Student: An asparagine sits in a loop between two strands of the target, a phage ABA sandwich domain-containing protein from Paenibacillus. What does a binder need around it?

The target sequence is: MTRDEVVAKWETLTPRERDAWVAEVAFGKTVERERRPNGSISVFTDVGIRQALPYYTTDISAAWAVVNTSDRFDIGGFGGDVTASLGHPGWYVSAPTAPEAICLAALIARITKE

The starting minibinder, of 86 residues, is: SLPGESEEEREDREERIVSRVLYLLQAVVLNGDEEARKELKELLVEVKRENPGAYEDAVKLLRKQKPHPKALRVGKEIEEEVEAAN

Here is the predicted structure of the unmutated complex.
């Protein structure tokens, strides 16, 4: 996929779908969404334990795990938006929040690496 | 439900609660985190009172830890403690 195709897909996804995509691309997890009587939950199994899908794109603490997948990062503010670049040579992206910018930058870096 | 909350917003809020239950269980089981254990029990007491549907979902997830005997045992212990706190 190209950078523009990654951005286009990102724009079609809900926040939880974005979180699942991050887990799949950056961490190699297989995410399942389980319907429960009173709602749904996204999970994956790691080290034999069912774990909740982290809120990578909305929680800054979770987004720092994504930052830590790269040996180089740059995060900045511009015009009320956040810019981010992960990896080398990393693409700069802009998003309304730091978790979103970090995660989109990571997706682009991993998917467009070739 | 909160005033003006859509069904989607309610489901998202409840998913965050249930996800926090699983996160705390992971910390207890993998790291022996006593503060996480205390927080998990307190969270479940509150959820049982304020949001019984989310409580039911959380308890079912604790019971689904069967492939991990330690996670299942810890979940059962905490569930029993929460029920005893009635």
């Amino acid at each position: 996929m190209t950078r523009d195709e990654v951005v286009a897909k990102w724009e079609t996804l809900t926040p939880r779908e974005r979180d699942a995509w991050v887990a799949e691309v950056a961490f190699g997890k297989t995410v399942e969404r389980e319907r429960r009587p009173n709602g749904s939950i996204s999970v994956f199994t790691d080290v034999g334990i069912r774990q909740a899908l982290p809120y990578y794109t909305t929680d800054i603490s979770a987004a720092w795990a994504v930052v830590n997948t790269s040996d180089r990062f740059d995060i900045g503010g511009f015009g009320g938006d956040v810019t981010a670049s992960l990896g080398h040579p990393g693409w700069y992206v802009s998003a309304p929040t730091a978790p979103e910018a970090i995660c989109l930058a990571a997706l682009i870096a991993r998917i467009t690496k070739e | 439900s909160l005033p003006g909350e859509s069904e989607e917003e309610r489901e998202d809020r409840e998913e965050r609660i249930v996800s926090r239950v699983l996160y705390l269980l992971q910390a207890v089981v993998l790291n022996g985190d006593e503060e996480a254990r205390k927080e998990l029990k307190e969270l479940l007491v509150e959820v049982k009172r304020e949001n019984p549907g989310a409580y039911e979902d959380a308890v079912k997830l604790l019971r689904k830890q069967k492939p991990h005997p330690k996670a299942l045992r810890v979940g059962k212990e905490i569930e029993e403690e929460v029920e005893a706190a009635n």

Tutor: That asparagine is the target's N38, and the binder meets its loop and the nearby strands mainly with helices 1 and 3. All the structures and shifts in binding here are computed, with no measurement to confirm them. Each variant is compared with the template, the best design so far.

Student: What does K64E do in the binder's helix 3?

Tutor: It is predicted to boost binding. The lysine forms a salt bridge with the target's E34, whereas glutamate pairs with the target's R36 and R50. Those arginines seem to outweigh the cost of placing another acid near E34. K64E joins the template.

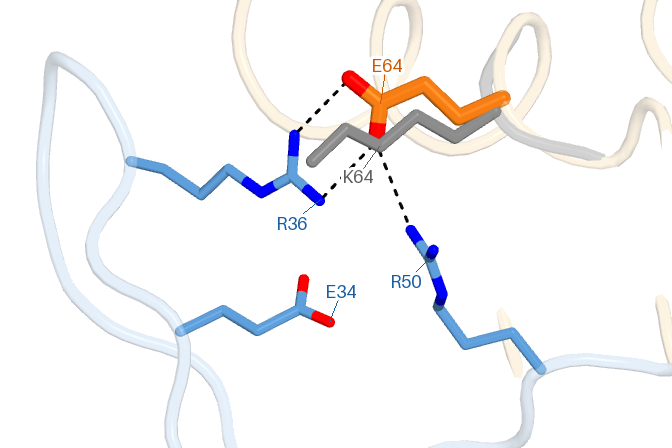
K64E beside target E34, R36 and R50, with the old side chain gray, the new one orange and the target's residues blue. Only one of the repeated predictions is pictured each time, with dashes for its possible hydrogen bonds; some don't hold up in repeat predictions, and the text doesn't count them.

Student: And E15V, in helix 1?

Tutor: The change is predicted to be very harmful. The binder's E15 makes salt bridges with target R16 and R33, rests against I41 and hydrogen-bonds to the backbone of S42. Valine cannot make those polar links, which may explain the loss, but the variant has no reliably modelled position on the target.

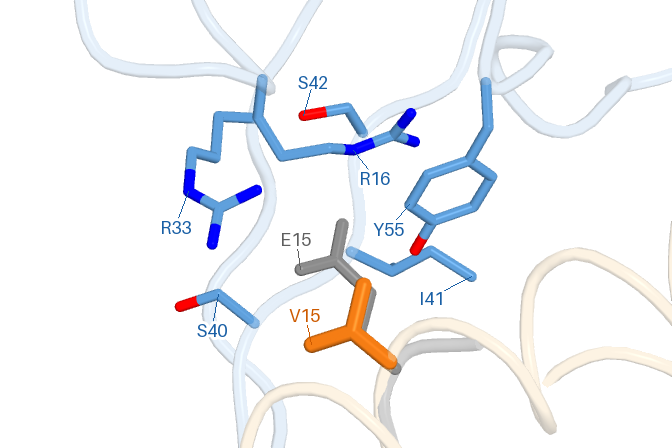
E15V, laid onto the template's pose, with target R16, R33, S40, I41, S42 and Y55.

Student: What about E64W, back in helix 3?

Tutor: It is predicted to diminish binding sharply. Tryptophan lies against the target's R36 but gives up the salt bridges to R36 and R50. A broad ring appears to be a poor substitute for negative charge here, so E64 stays.

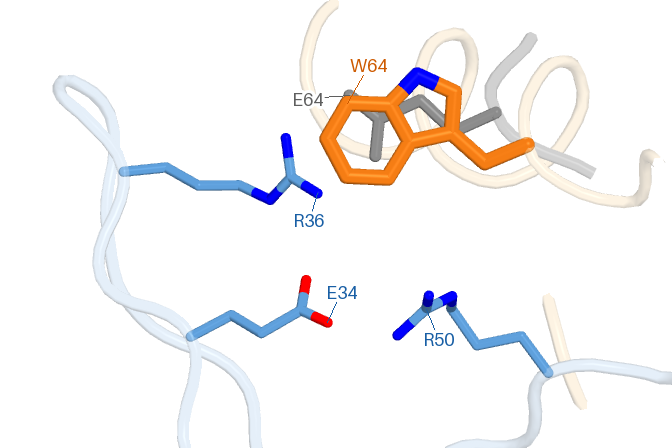
E64W with target E34, R36 and R50.

Student: How does D57A fare, on the same helix?

Tutor: It is predicted to be strongly harmful. The aspartate sits against target R36 and N38, hydrogen-bonding to the N38 side chain and the backbone of N38 and G39. Alanine only grazes N38, and the binder's R10 also loses its bond to that residue. The aspartate may help seat the whole loop.

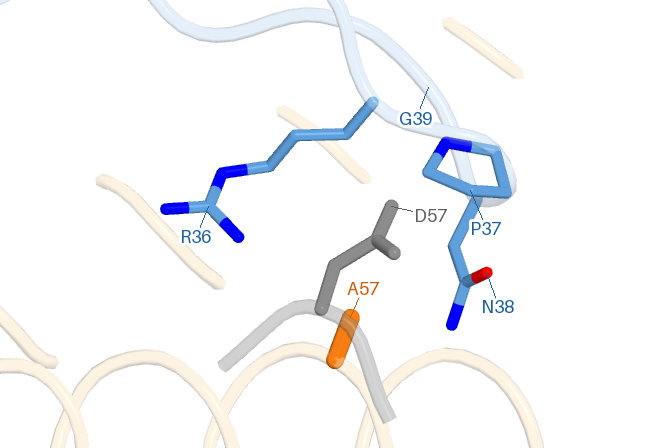
D57A with target R36, P37, N38 and G39.

Student: What happens with Q65F, in the loop after helix 3?

Tutor: Predicted binding diminishes steeply. Glutamine hydrogen-bonds to the backbone of target R50, while phenylalanine makes only glancing contact with I49 and R50. It seems to surrender a specific bond for very little packing.

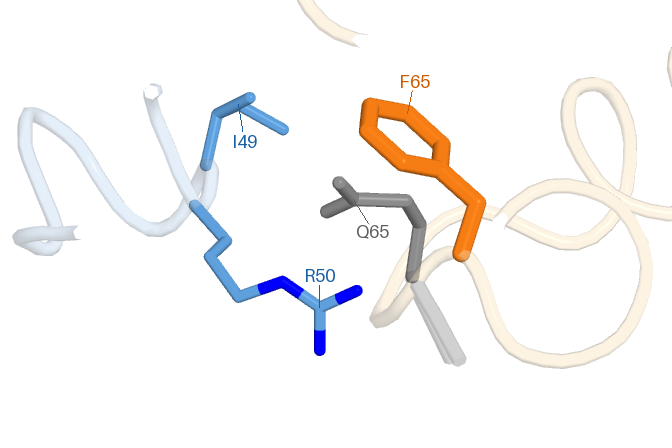
Q65F with target I49 and R50.

Student: And D57Q, in helix 3?

Tutor: This is predicted to be very harmful. Glutamine still leans on target N38, but the aspartate's hydrogen bonds disappear, as do those from binder R10 and E56 to N38. Being polar is apparently insufficient; length or charge probably matters too.

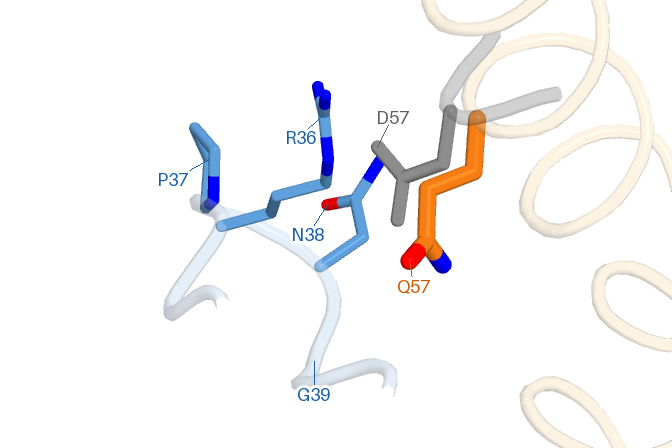
D57Q with target R36, P37, N38 and G39.

Student: What does L22M do in helix 1?

Tutor: It is predicted to diminish binding. Leucine rests on target A52; methionine keeps that contact, adds packing against Q51 and hydrogen-bonds to it through its own backbone. Elsewhere, bonds to target L53 and Y55 appear, while salt bridges to R35 and D59 vanish. These mixed shifts don't clearly explain the result.

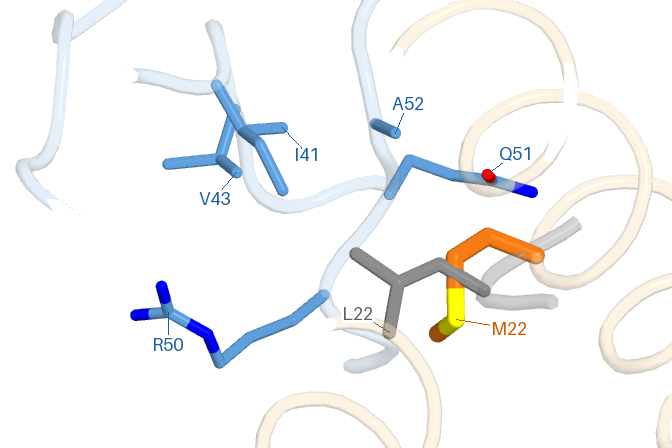
L22M with target I41, V43, R50, Q51 and A52.

Student: How about H68L, in the loop after helix 3?

Tutor: The prediction is that it is harmful. Histidine lies against target G48 and I49, while leucine keeps only I49. The flat ring may fit this stretch better than a branched side chain.

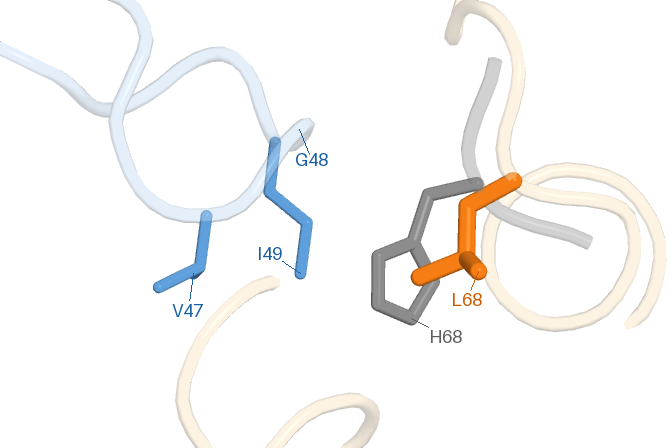
H68L with target V47, G48 and I49.

Student: What comes of D57I, in helix 3?

Tutor: Binding is predicted to diminish greatly. The modelled complex is too uncertain for new contacts to be read. Isoleucine's side chain cannot hydrogen-bond to the target's N38 loop, consistent with the idea that all the replacements tried here suffer from losing the aspartate's bonds.

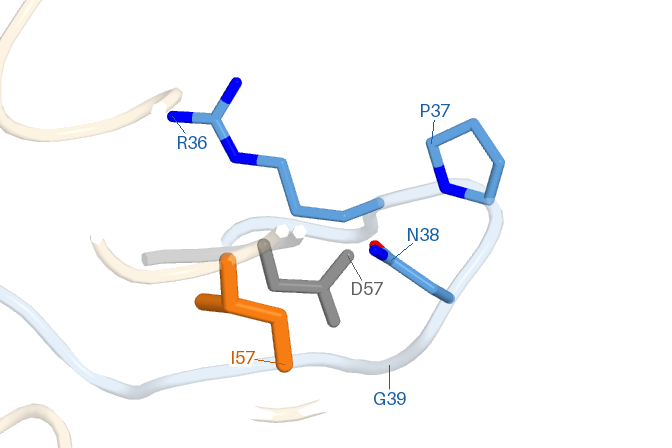
D57I with target R36, P37, N38 and G39.

Student: And L61H, one helical turn along?

Tutor: It is predicted to be highly harmful. Leucine nestles against target R36 and I41. Histidine keeps touching R36 and even hydrogen-bonds to it, but loses I41, suggesting that the nonpolar contact is worth more than the new bond.

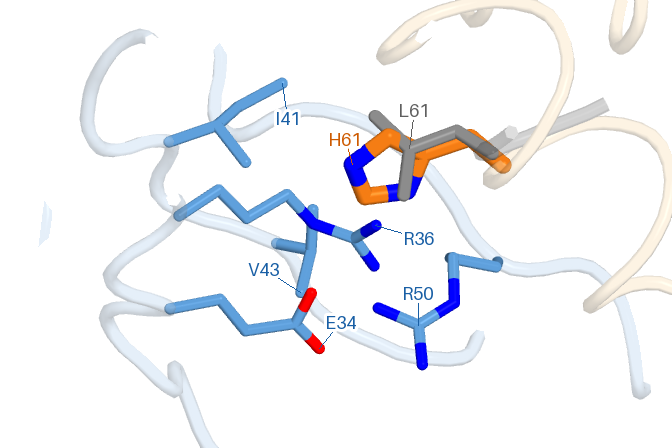
L61H with target E34, R36, I41, V43 and R50.

Student: What about L61Q at that position?

Tutor: It too is predicted to be harmful, though less so than histidine. Glutamine only brushes target E34, R36, I41, V43 and R50. Both polar replacements give up leucine's close fit against I41, a plausible shared cause.

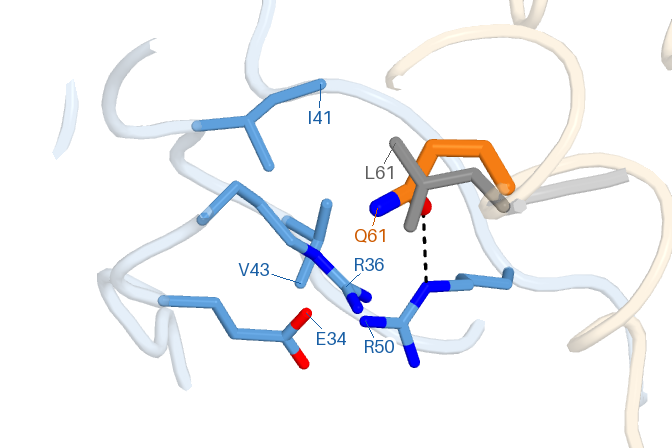
L61Q with target E34, R36, I41, V43 and R50.

Student: How does E15D fare in helix 1?

Tutor: It is predicted to diminish binding severely. No dependable placement emerges, so the reason is tentative. Aspartate keeps the charge but is one carbon shorter, and may not span the distance to target R16, R33 and the S42 backbone. Together with valine, it suggests that both charge and reach matter.

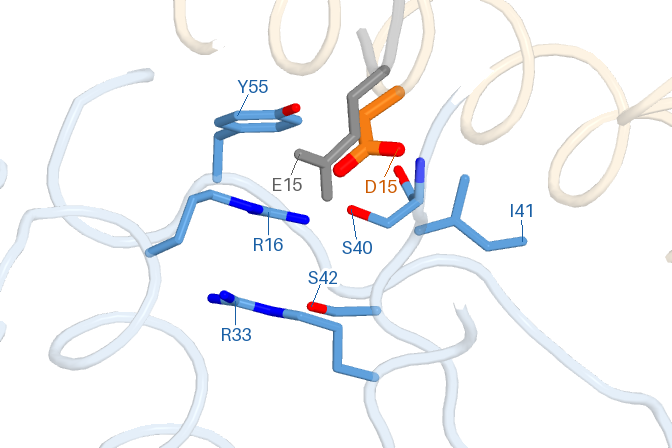
E15D, laid onto the template's pose, with target R16, R33, S40, I41, S42 and Y55.

Student: And E14R, next door?

Tutor: That change is predicted to be harmful. Glutamate scarcely meets target N38, whereas arginine hydrogen-bonds to its backbone. However, the binder's R10 loses its own bond there, and binder E11 loses contact with target R35 and G39. The arginine may disturb more than it adds.

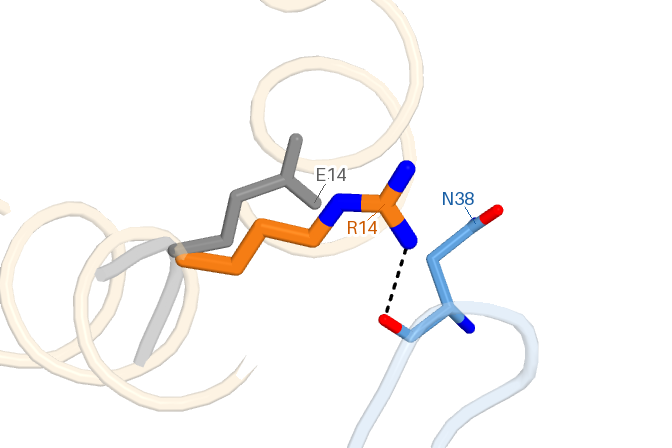
E14R with target N38.

Student: What does L30F do, farther along helix 1?

Tutor: It is predicted to be harmless, with no clear gain. Both side chains cover target V47 and I49. Binder L25 and A71 gain contact with I49 while H68 loses it. This nonpolar patch seems to accept either residue, and the template keeps leucine.

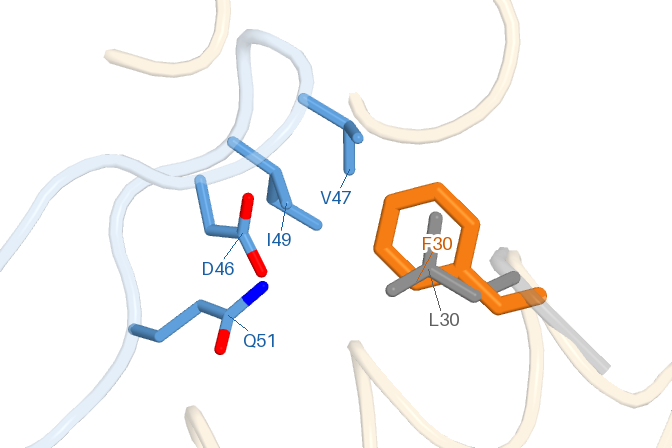
L30F with target D46, V47, I49 and Q51.

Student: How about P67E, in the loop after helix 3?

Tutor: It is predicted to be helpful, and joins K64E in the template. Proline and glutamate both only skim target G48, so the contacts don't explain the gain.

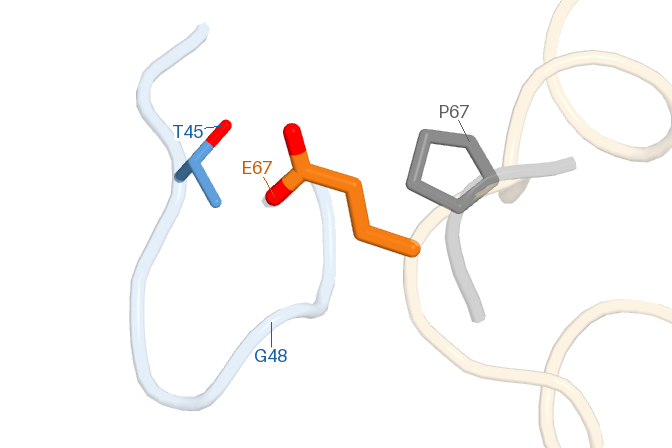
P67E with target T45 and G48.

Student: And Q26V, in helix 1?

Tutor: This change is predicted to boost binding, and it is carried forward. Glutamine both touches and hydrogen-bonds to target Q51. Valine keeps just the packing, while the binder's Y23 gains contact with target L53. A compact nonpolar side chain may let this part of the helix settle more snugly.

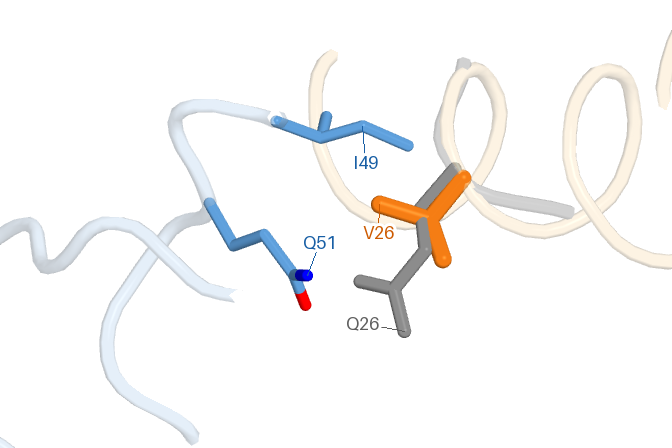
Q26V with target I49 and Q51.

Student: Which design comes out best overall?

Tutor: The one carrying Q26V, K64E and P67E. It is predicted to bind far better than the start, and its interface is modelled with confidence.

Its sequence is: SLPGESEEEREDREERIVSRVLYLLVAVVLNGDEEARKELKELLVEVKRENPGAYEDAVKLLREQKEHPKALRVGKEIEEEVEAAN

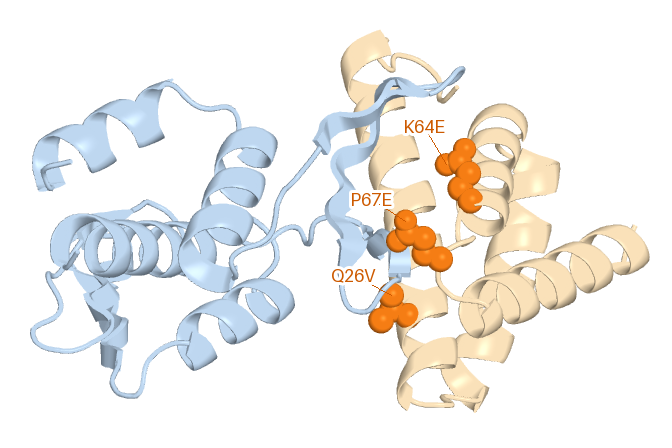
The whole final complex, with the target pale blue, the binder pale orange and the side chains changed by Q26V, K64E and P67E as orange spheres.

Student: So what does this target want from a binder?

Tutor: The predictions favor precisely placed acids: glutamate at binder position 15 for target R16 and R33, aspartate at 57 for the target's N38 loop, and glutamate at 64 for target R36 and R50. They also favor nonpolar packing, with leucine at 61 against target R36 and I41, leucine at 22 against A52, valine at 26 against Q51, and leucine or phenylalanine at 30 over V47 and I49. In the binder's loop, they prefer Q65 for the target's R50 backbone, H68 against target G48 and I49, and E67 for reasons that remain unclear.

They argue against shortening the binder's E15, replacing D57, making position 61 polar, putting large aromatics at 64 or 65, or placing arginine at 14. A new hydrogen bond is no guarantee of better predicted binding when existing contacts are lost along with it.